Interviewer: The target is the dinitrogenase iron-molybdenum cofactor protein from Fusobacterium.

Target sequence: MNNEILRVGFPTNDEVTVEEHFGHCEKFAVFSIKDGEIVNKEILVAPEHAPGVFPRFIADNNINVVITGGMGQRAIDLIKGNGGEVILGAQGNIEDILKIYLEGELYSKGSACAHHHHDHE

Starting minibinder sequence: SSFEEEKRRIERYIRRRLREVRNERELYEAVRELEREIEGYPPKAAKYALGVLMFEADDMMILIERRRNN

Folding the sequences together gives this model.
């Protein structure tokens, strides 16, 4: 029996789709996972935007995995340094994305690189 | 594409503007100034630029806090 709870968070405005830019989100959808099962879902009010507020919010709310469209490298390093995980380039329906994540098939493909290497910049 | 080039230009510009920031006060001032500049961008570019600004400002705040703790 595994007693650890994994908290997976998504920035969102409509509680259904993931936002690309968490500074433009009004909410966070947070799913609590135990033994691979969703045991809770909560909607948190996102803090007012200011430098450094979102990394602090993630830490203060014990969000272990952040699934979002984008995030700065220092924020990623901070979350990873605390034992967390970050998945970038997420688009679309939150629950569909969460299902893929729980199946072990979600990775950062095409998110930050939506152009799939068509652009040589 | 021209929009992908504009994305890279926006990223470089915002990073350059934030590079010289040394403390929280300067960071907040720079963010406010950039937000005002971005209001004049075409809507698609403005949305992208605001996202970049937020990511870079968050990263700069982390750096500022590390410097104060050392």

Designer: All structures and binding effects here are computed predictions, not measurements.

Interviewer: Take K47E/D59L. Binder K47 grazes target H21, while binder D59 rests against target G72 and R74 and hydrogen-bonds to the backbone of Q73, R74 and A75. Would this variant hold on more firmly?

Designer: No, less firmly, by prediction, and with no reliable pose. Aspartate suits the exposed backbone NH groups at the start of a target helix. Leucine cannot bond to them, a plausible cost, though K47E may contribute.

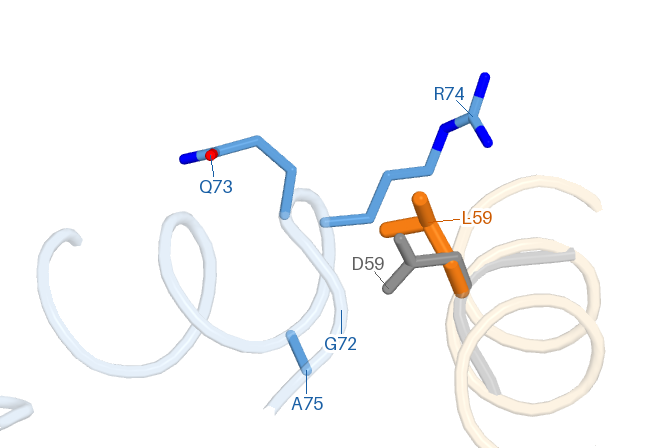
D59L overlaid on the starting pose by target G72, Q73, R74 and A75, with the old side chain gray, the new orange and the target blue. Each close-up shows one of several predicted models, with close polar atoms joined by dashes; the text goes by what most predictions agree on, which may be fewer bonds.

Interviewer: In E5N/R8H/M61H/I62Y, binder E5 and R8 have no steady partners, M61 touches target P51 and G52, and I62 touches target R74 and A75. How does it compare?

Designer: Predicted binding is weaker, and the placement is uncertain. The rings at 61 and 62 may fit poorly where aliphatic chains sat, but no replacement is isolated.

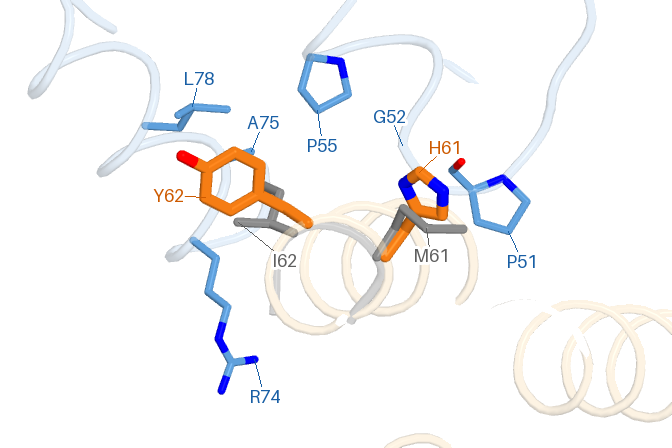
I62Y and M61H overlaid on the starting pose near target P51, G52, R74 and A75.

Interviewer: E4N/I62W changes that isoleucine and binder E4, which lies against the like-charged target D119. Any difference?

Designer: Yes, it is predicted to lose hold, with no dependable pose. Removing the repulsion should help, so tryptophan's bulk is my suspect.

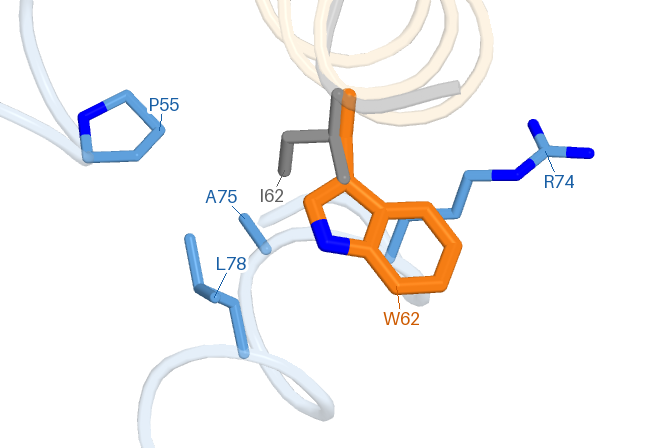
I62W overlaid on the starting pose near target P55, R74, A75 and L78.

Interviewer: Would Y28I/E35N/M54S/D59T grip more firmly? Besides D59, it replaces binder Y28, on target P51; E35, with no steady contact; and M54, on target F22, G23 and H49.

Designer: No, less firmly in the prediction, which settles on no pose. Smaller side chains could sacrifice both packing and backbone bonds.

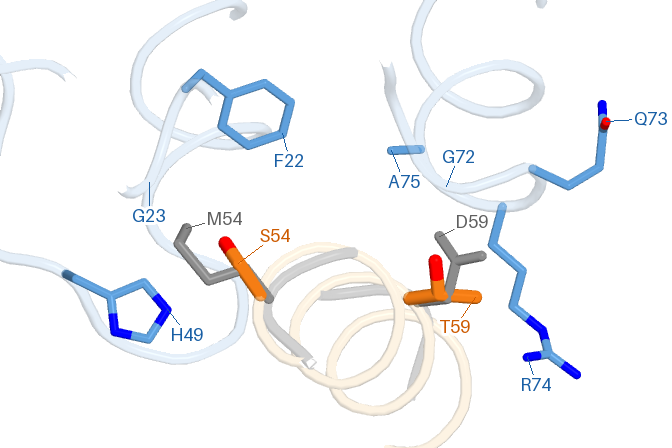
D59T and M54S overlaid on the starting pose near target F22, G23, H49 and G72 to A75.

Interviewer: How does F55D compare? Binder F55, in helix 3, nestles against target F22, G70 and M71.

Designer: Predicted binding is about the same, so it is not kept. Aspartate touches target H21 and hydrogen-bonds to the G23 backbone. Binder Y48 also gains target E20 and H21, and binder M54 gains target H24. These contacts may offset the lost ring.

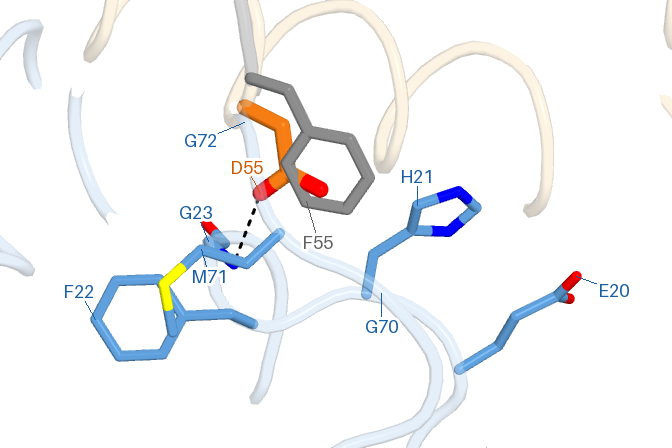
F55D beside target H21, F22, G23, G70 and M71.

Interviewer: Binder D58 hydrogen-bonds to the backbone of target G52 and touches P55. Does D58T change the hold?

Designer: Yes, the modelled hold weakens. Without a trustworthy pose, the contacts cannot say why.

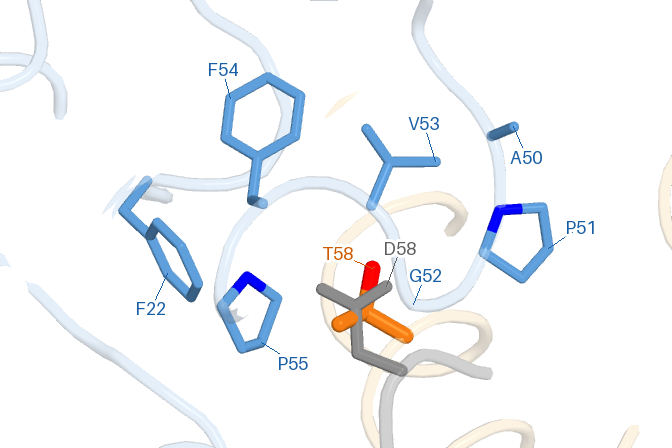
D58T beside target P51, G52 and P55.

Interviewer: R15K/E29A/Y48H/D58T combines that replacement with three at positions lacking steady contacts, one in each helix. Would it hold more firmly?

Designer: Yes, more firmly by prediction, and it becomes the working design. T58 keeps the bond to target G52 and fits against G52 and P55, while H48 brushes target E20 and H21. Binder K47 gains a salt bridge to target E19, and M54 adds target H24 and A50. Since D58T alone is unfavorable, its companions seem to matter.

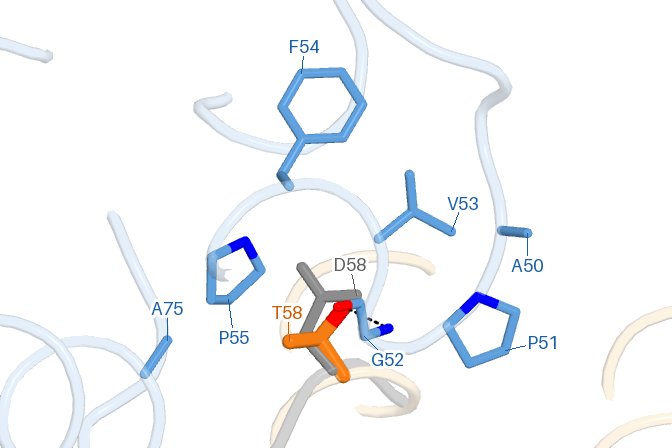
D58T beside the target stretch from A50 to P55.

Interviewer: Binder L50 leans on target H24. How does L50Q compare with the working design?

Designer: It is predicted to bind far more weakly, with no reliable placement. The histidine ring probably needs a nonpolar neighbor, and glutamine's amide is costly to bury.

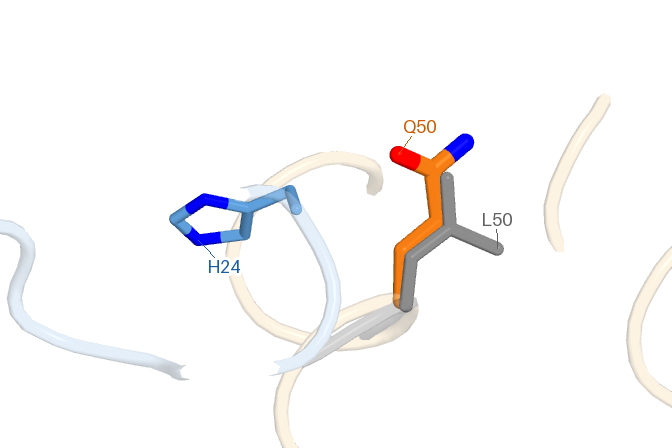
L50Q beside target H24.

Interviewer: Binder G51 skims target H21 and H24, and A57 sits against target P51. Does G51Y/A57L make a difference?

Designer: Yes, it loses much of its predicted hold and has no clear pose. Either larger side chain could keep helix 3 from approaching the target loops.

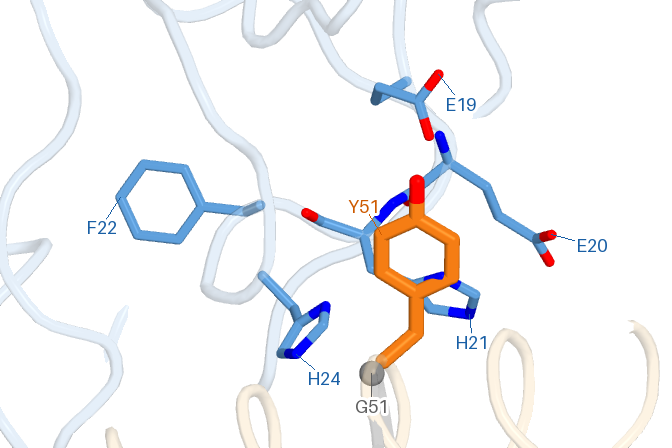
G51Y overlaid on the working design's pose near target H21, F22 and H24.

Interviewer: Would restoring tyrosine with H48Y give a firmer hold? Binder H48 only brushes target E20 and H21.

Designer: No, the computed hold is far weaker, and the pose is uncertain. This isolates histidine 48 as important in this background, although its light contacts do not explain so large an effect.

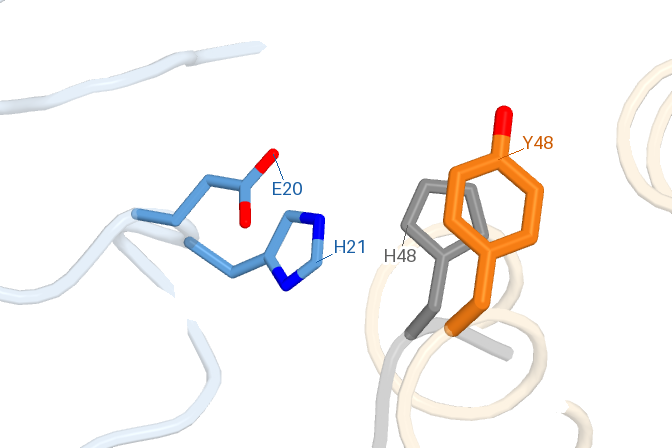
H48Y beside target E20 and H21.

Interviewer: How does K44R/R66E bind? Binder K44 has no steady partner, and R66 sits near the positive target R74.

Designer: More tightly, the prediction says, and both replacements are carried forward. E66 forms a salt bridge with target R74, while R44 remains unengaged. Turning repulsion into attraction is the likely reason, though R66E is not tried alone.

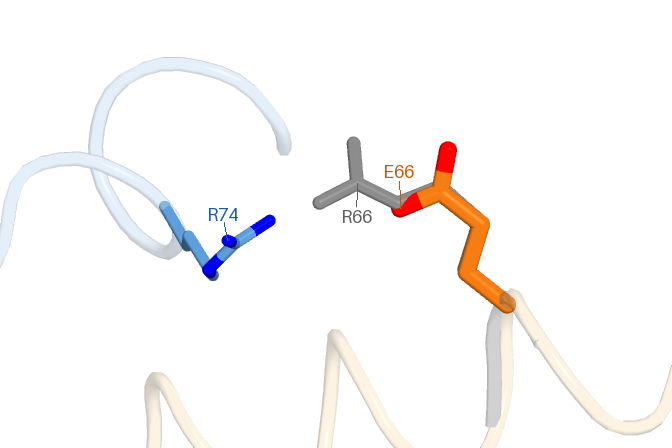
R66E beside target R74.

Interviewer: Binder F55 now lies against target H21, F22, G70 and M71. Does F55D change anything in this background?

Designer: Yes, it is predicted to hold on far better, and it joins the working design. Aspartate again hydrogen-bonds to the backbone of target G23. The same replacement is neutral in the starting design, so the intervening changes may seat the helix where this bond pays off.

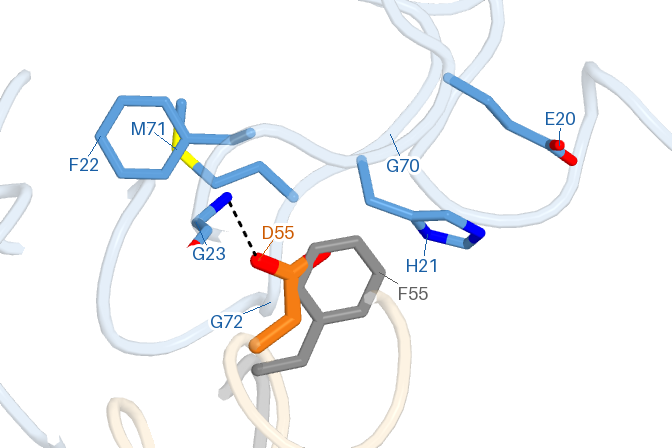
F55D among target H21, F22, G23, G70 and M71.

Interviewer: Consider R8H/L50Y/T58L/L63W. Binder R8 now touches target H116, L50 meets target H24, T58 bonds to target G52, and L63 rests on target R74. Is the grip firmer?

Designer: No, it is predicted to be far looser. Y50 and W63 keep their partners, but H8 loses its own, and L58 trades the backbone bond for contact with target F22 and F54. Binder D55 gains a bond to target H21, and I62 reaches target P55. However, binder K47, H48 and M54 lose, respectively, the bridge to target E19, a bond to H21 and contact with A50. Losing the threonine anchor may shift the helix.

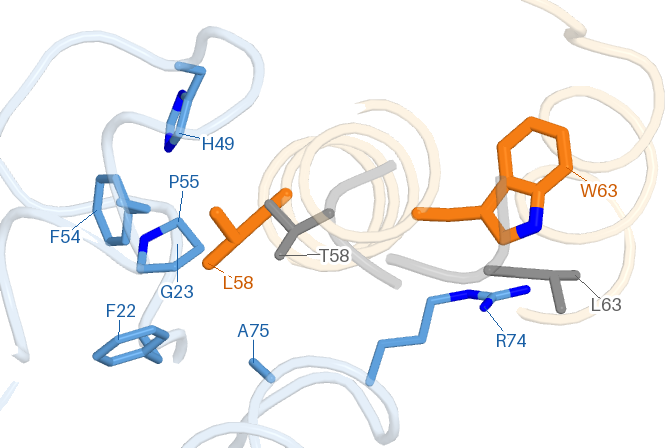
T58L and L63W near target F22, F54, P55 and R74.

Interviewer: Binder K7, in helix 1, forms a salt bridge with target E20. How does K7R compare?

Designer: Expected binding is about equal, so K7 stays. Arginine keeps the bridge, suggesting that either positive side chain serves.

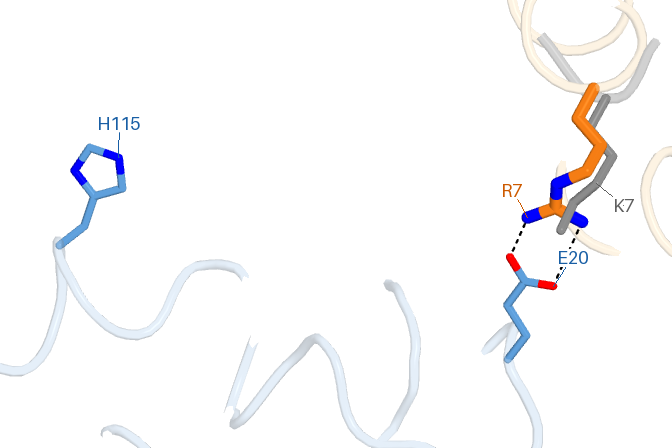
K7R near target E20 and H115.

Interviewer: Does E4I/R8V/D55L/I62T alter the hold? Binder E4 now has no steady contact, R8 touches target H116, D55 bonds to target G23, and I62 meets target R74, A75 and L78.

Designer: Yes, predicted binding falls sharply, leaving no dependable pose. Leucine cannot make aspartate's bond, and threonine offers less nonpolar surface than isoleucine, but their effects cannot be separated from the others.

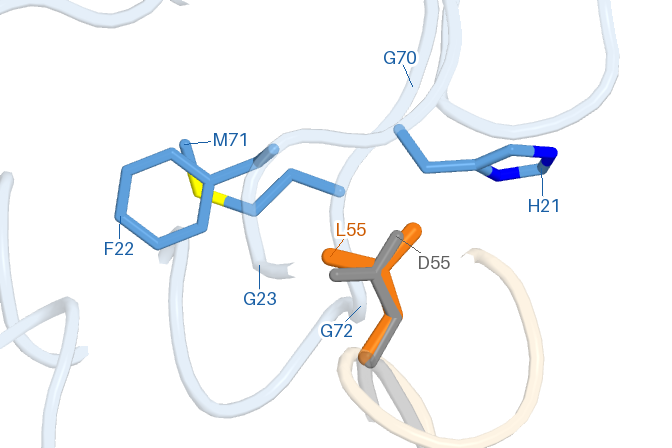
D55L overlaid on the working design's pose near target H21, F22 and G23.

Interviewer: Would K7H/L27R/G51A/L63P hold more firmly? Binder K7 pairs with target E20, L27 touches target P51, G51 skims target H21 and H24, and L63 meets target R74.

Designer: No, far less firmly by prediction, with the placement unresolved. Proline may disrupt helix 3, and arginine brings charge to a nonpolar contact, though any of the four could contribute.

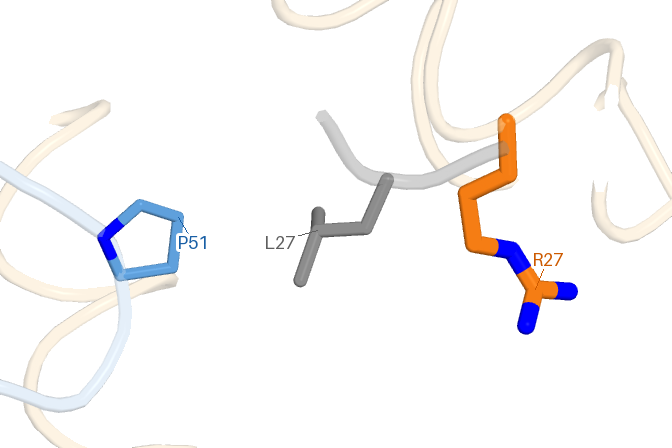
L27R overlaid on the working design's pose beside target P51.

Interviewer: How does L50F compare, replacing the leucine against target H24?

Designer: Modelled binding is much the same, and L50 stays. Phenylalanine preserves the contact. Alongside L50Q, this suggests that nonpolar character matters more here than exact shape.

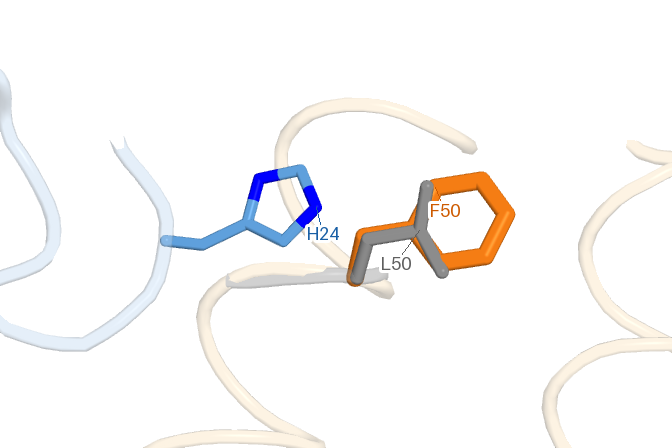
L50F beside target H24.

Interviewer: Binder K47 bridges to target E19, and M54 lies across target G23, H24, H49 and A50. Does K47N/M54Y hold differently?

Designer: Yes, its predicted hold is weaker. N47 loses the bridge and only grazes target H24, while Y54 retains just target H24 and H49. Both the missing charge and a rigid ring replacing flexible methionine could matter.

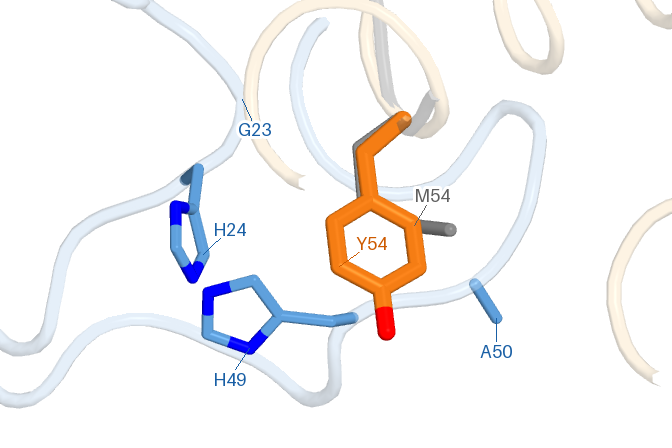
M54Y among target G23, H24, H49 and A50.

Interviewer: Would R8N/T58W/D59W/M61Y bind more firmly? Binder R8 touches target H116, T58 and D59 bond to the target backbone, and M61 covers target P51 and G52.

Designer: No, predicted binding is far weaker, with no credible pose. The two tryptophans probably forfeit those bonds and crowd the interface, though neither is tried alone.

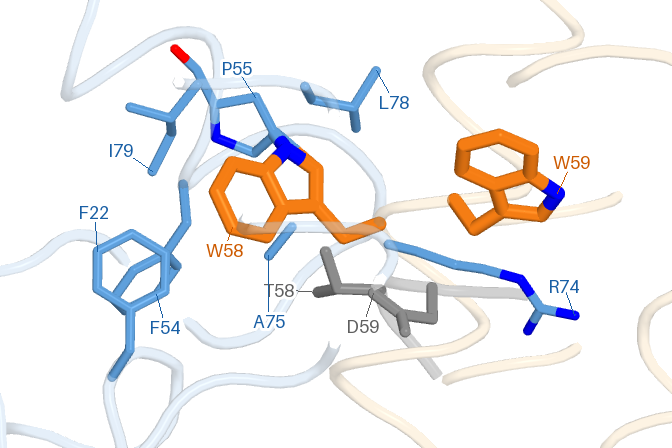
T58W and D59W overlaid on the working design's pose near target F54, P55, R74 and A75.

Interviewer: Which design comes out best overall?

Designer: The one carrying R15K/E29A/K44R/Y48H/F55D/D58T/R66E. It is predicted to bind far better than the start, with a confidently modelled interface.

Final sequence: SSFEEEKRRIERYIKRRLREVRNERELYAAVRELEREIEGYPPRAAKHALGVLMDEATDMMILIEERRNN

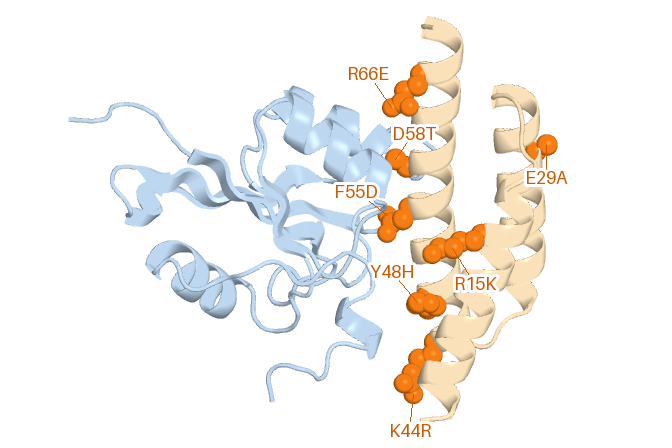
The final complex, with the target pale blue, the binder pale orange and side chains that differ from the start as orange spheres.

Interviewer: What does this target want from a binder?

Designer: The predictions favor a helix that meets exposed target backbone with short polar side chains: binder D55 at target G23, T58 at target G52, and D59 at target Q73 to A75. Histidine is strongly preferred to tyrosine at binder position 48, where it ends up bonding to target H21. Complementary charges surround these anchors, with binder K7, K47 and E66 facing target E20, E19 and R74, respectively.

They also favor nonpolar packing: leucine or phenylalanine at 50 against target H24, flexible methionine at 54, binder L27, Y28, A57 and M61 around target P51, and binder I62 and L63 along target R74.

They disfavor glutamine at 50 and, on the less direct evidence of combined replacements, added bulk at 51 and 57, large rings at 62, proline in helix 3 and hydrophobic replacements of the final polar anchors. Context matters too, since D55 and T58 feature in predicted gains only alongside other changes.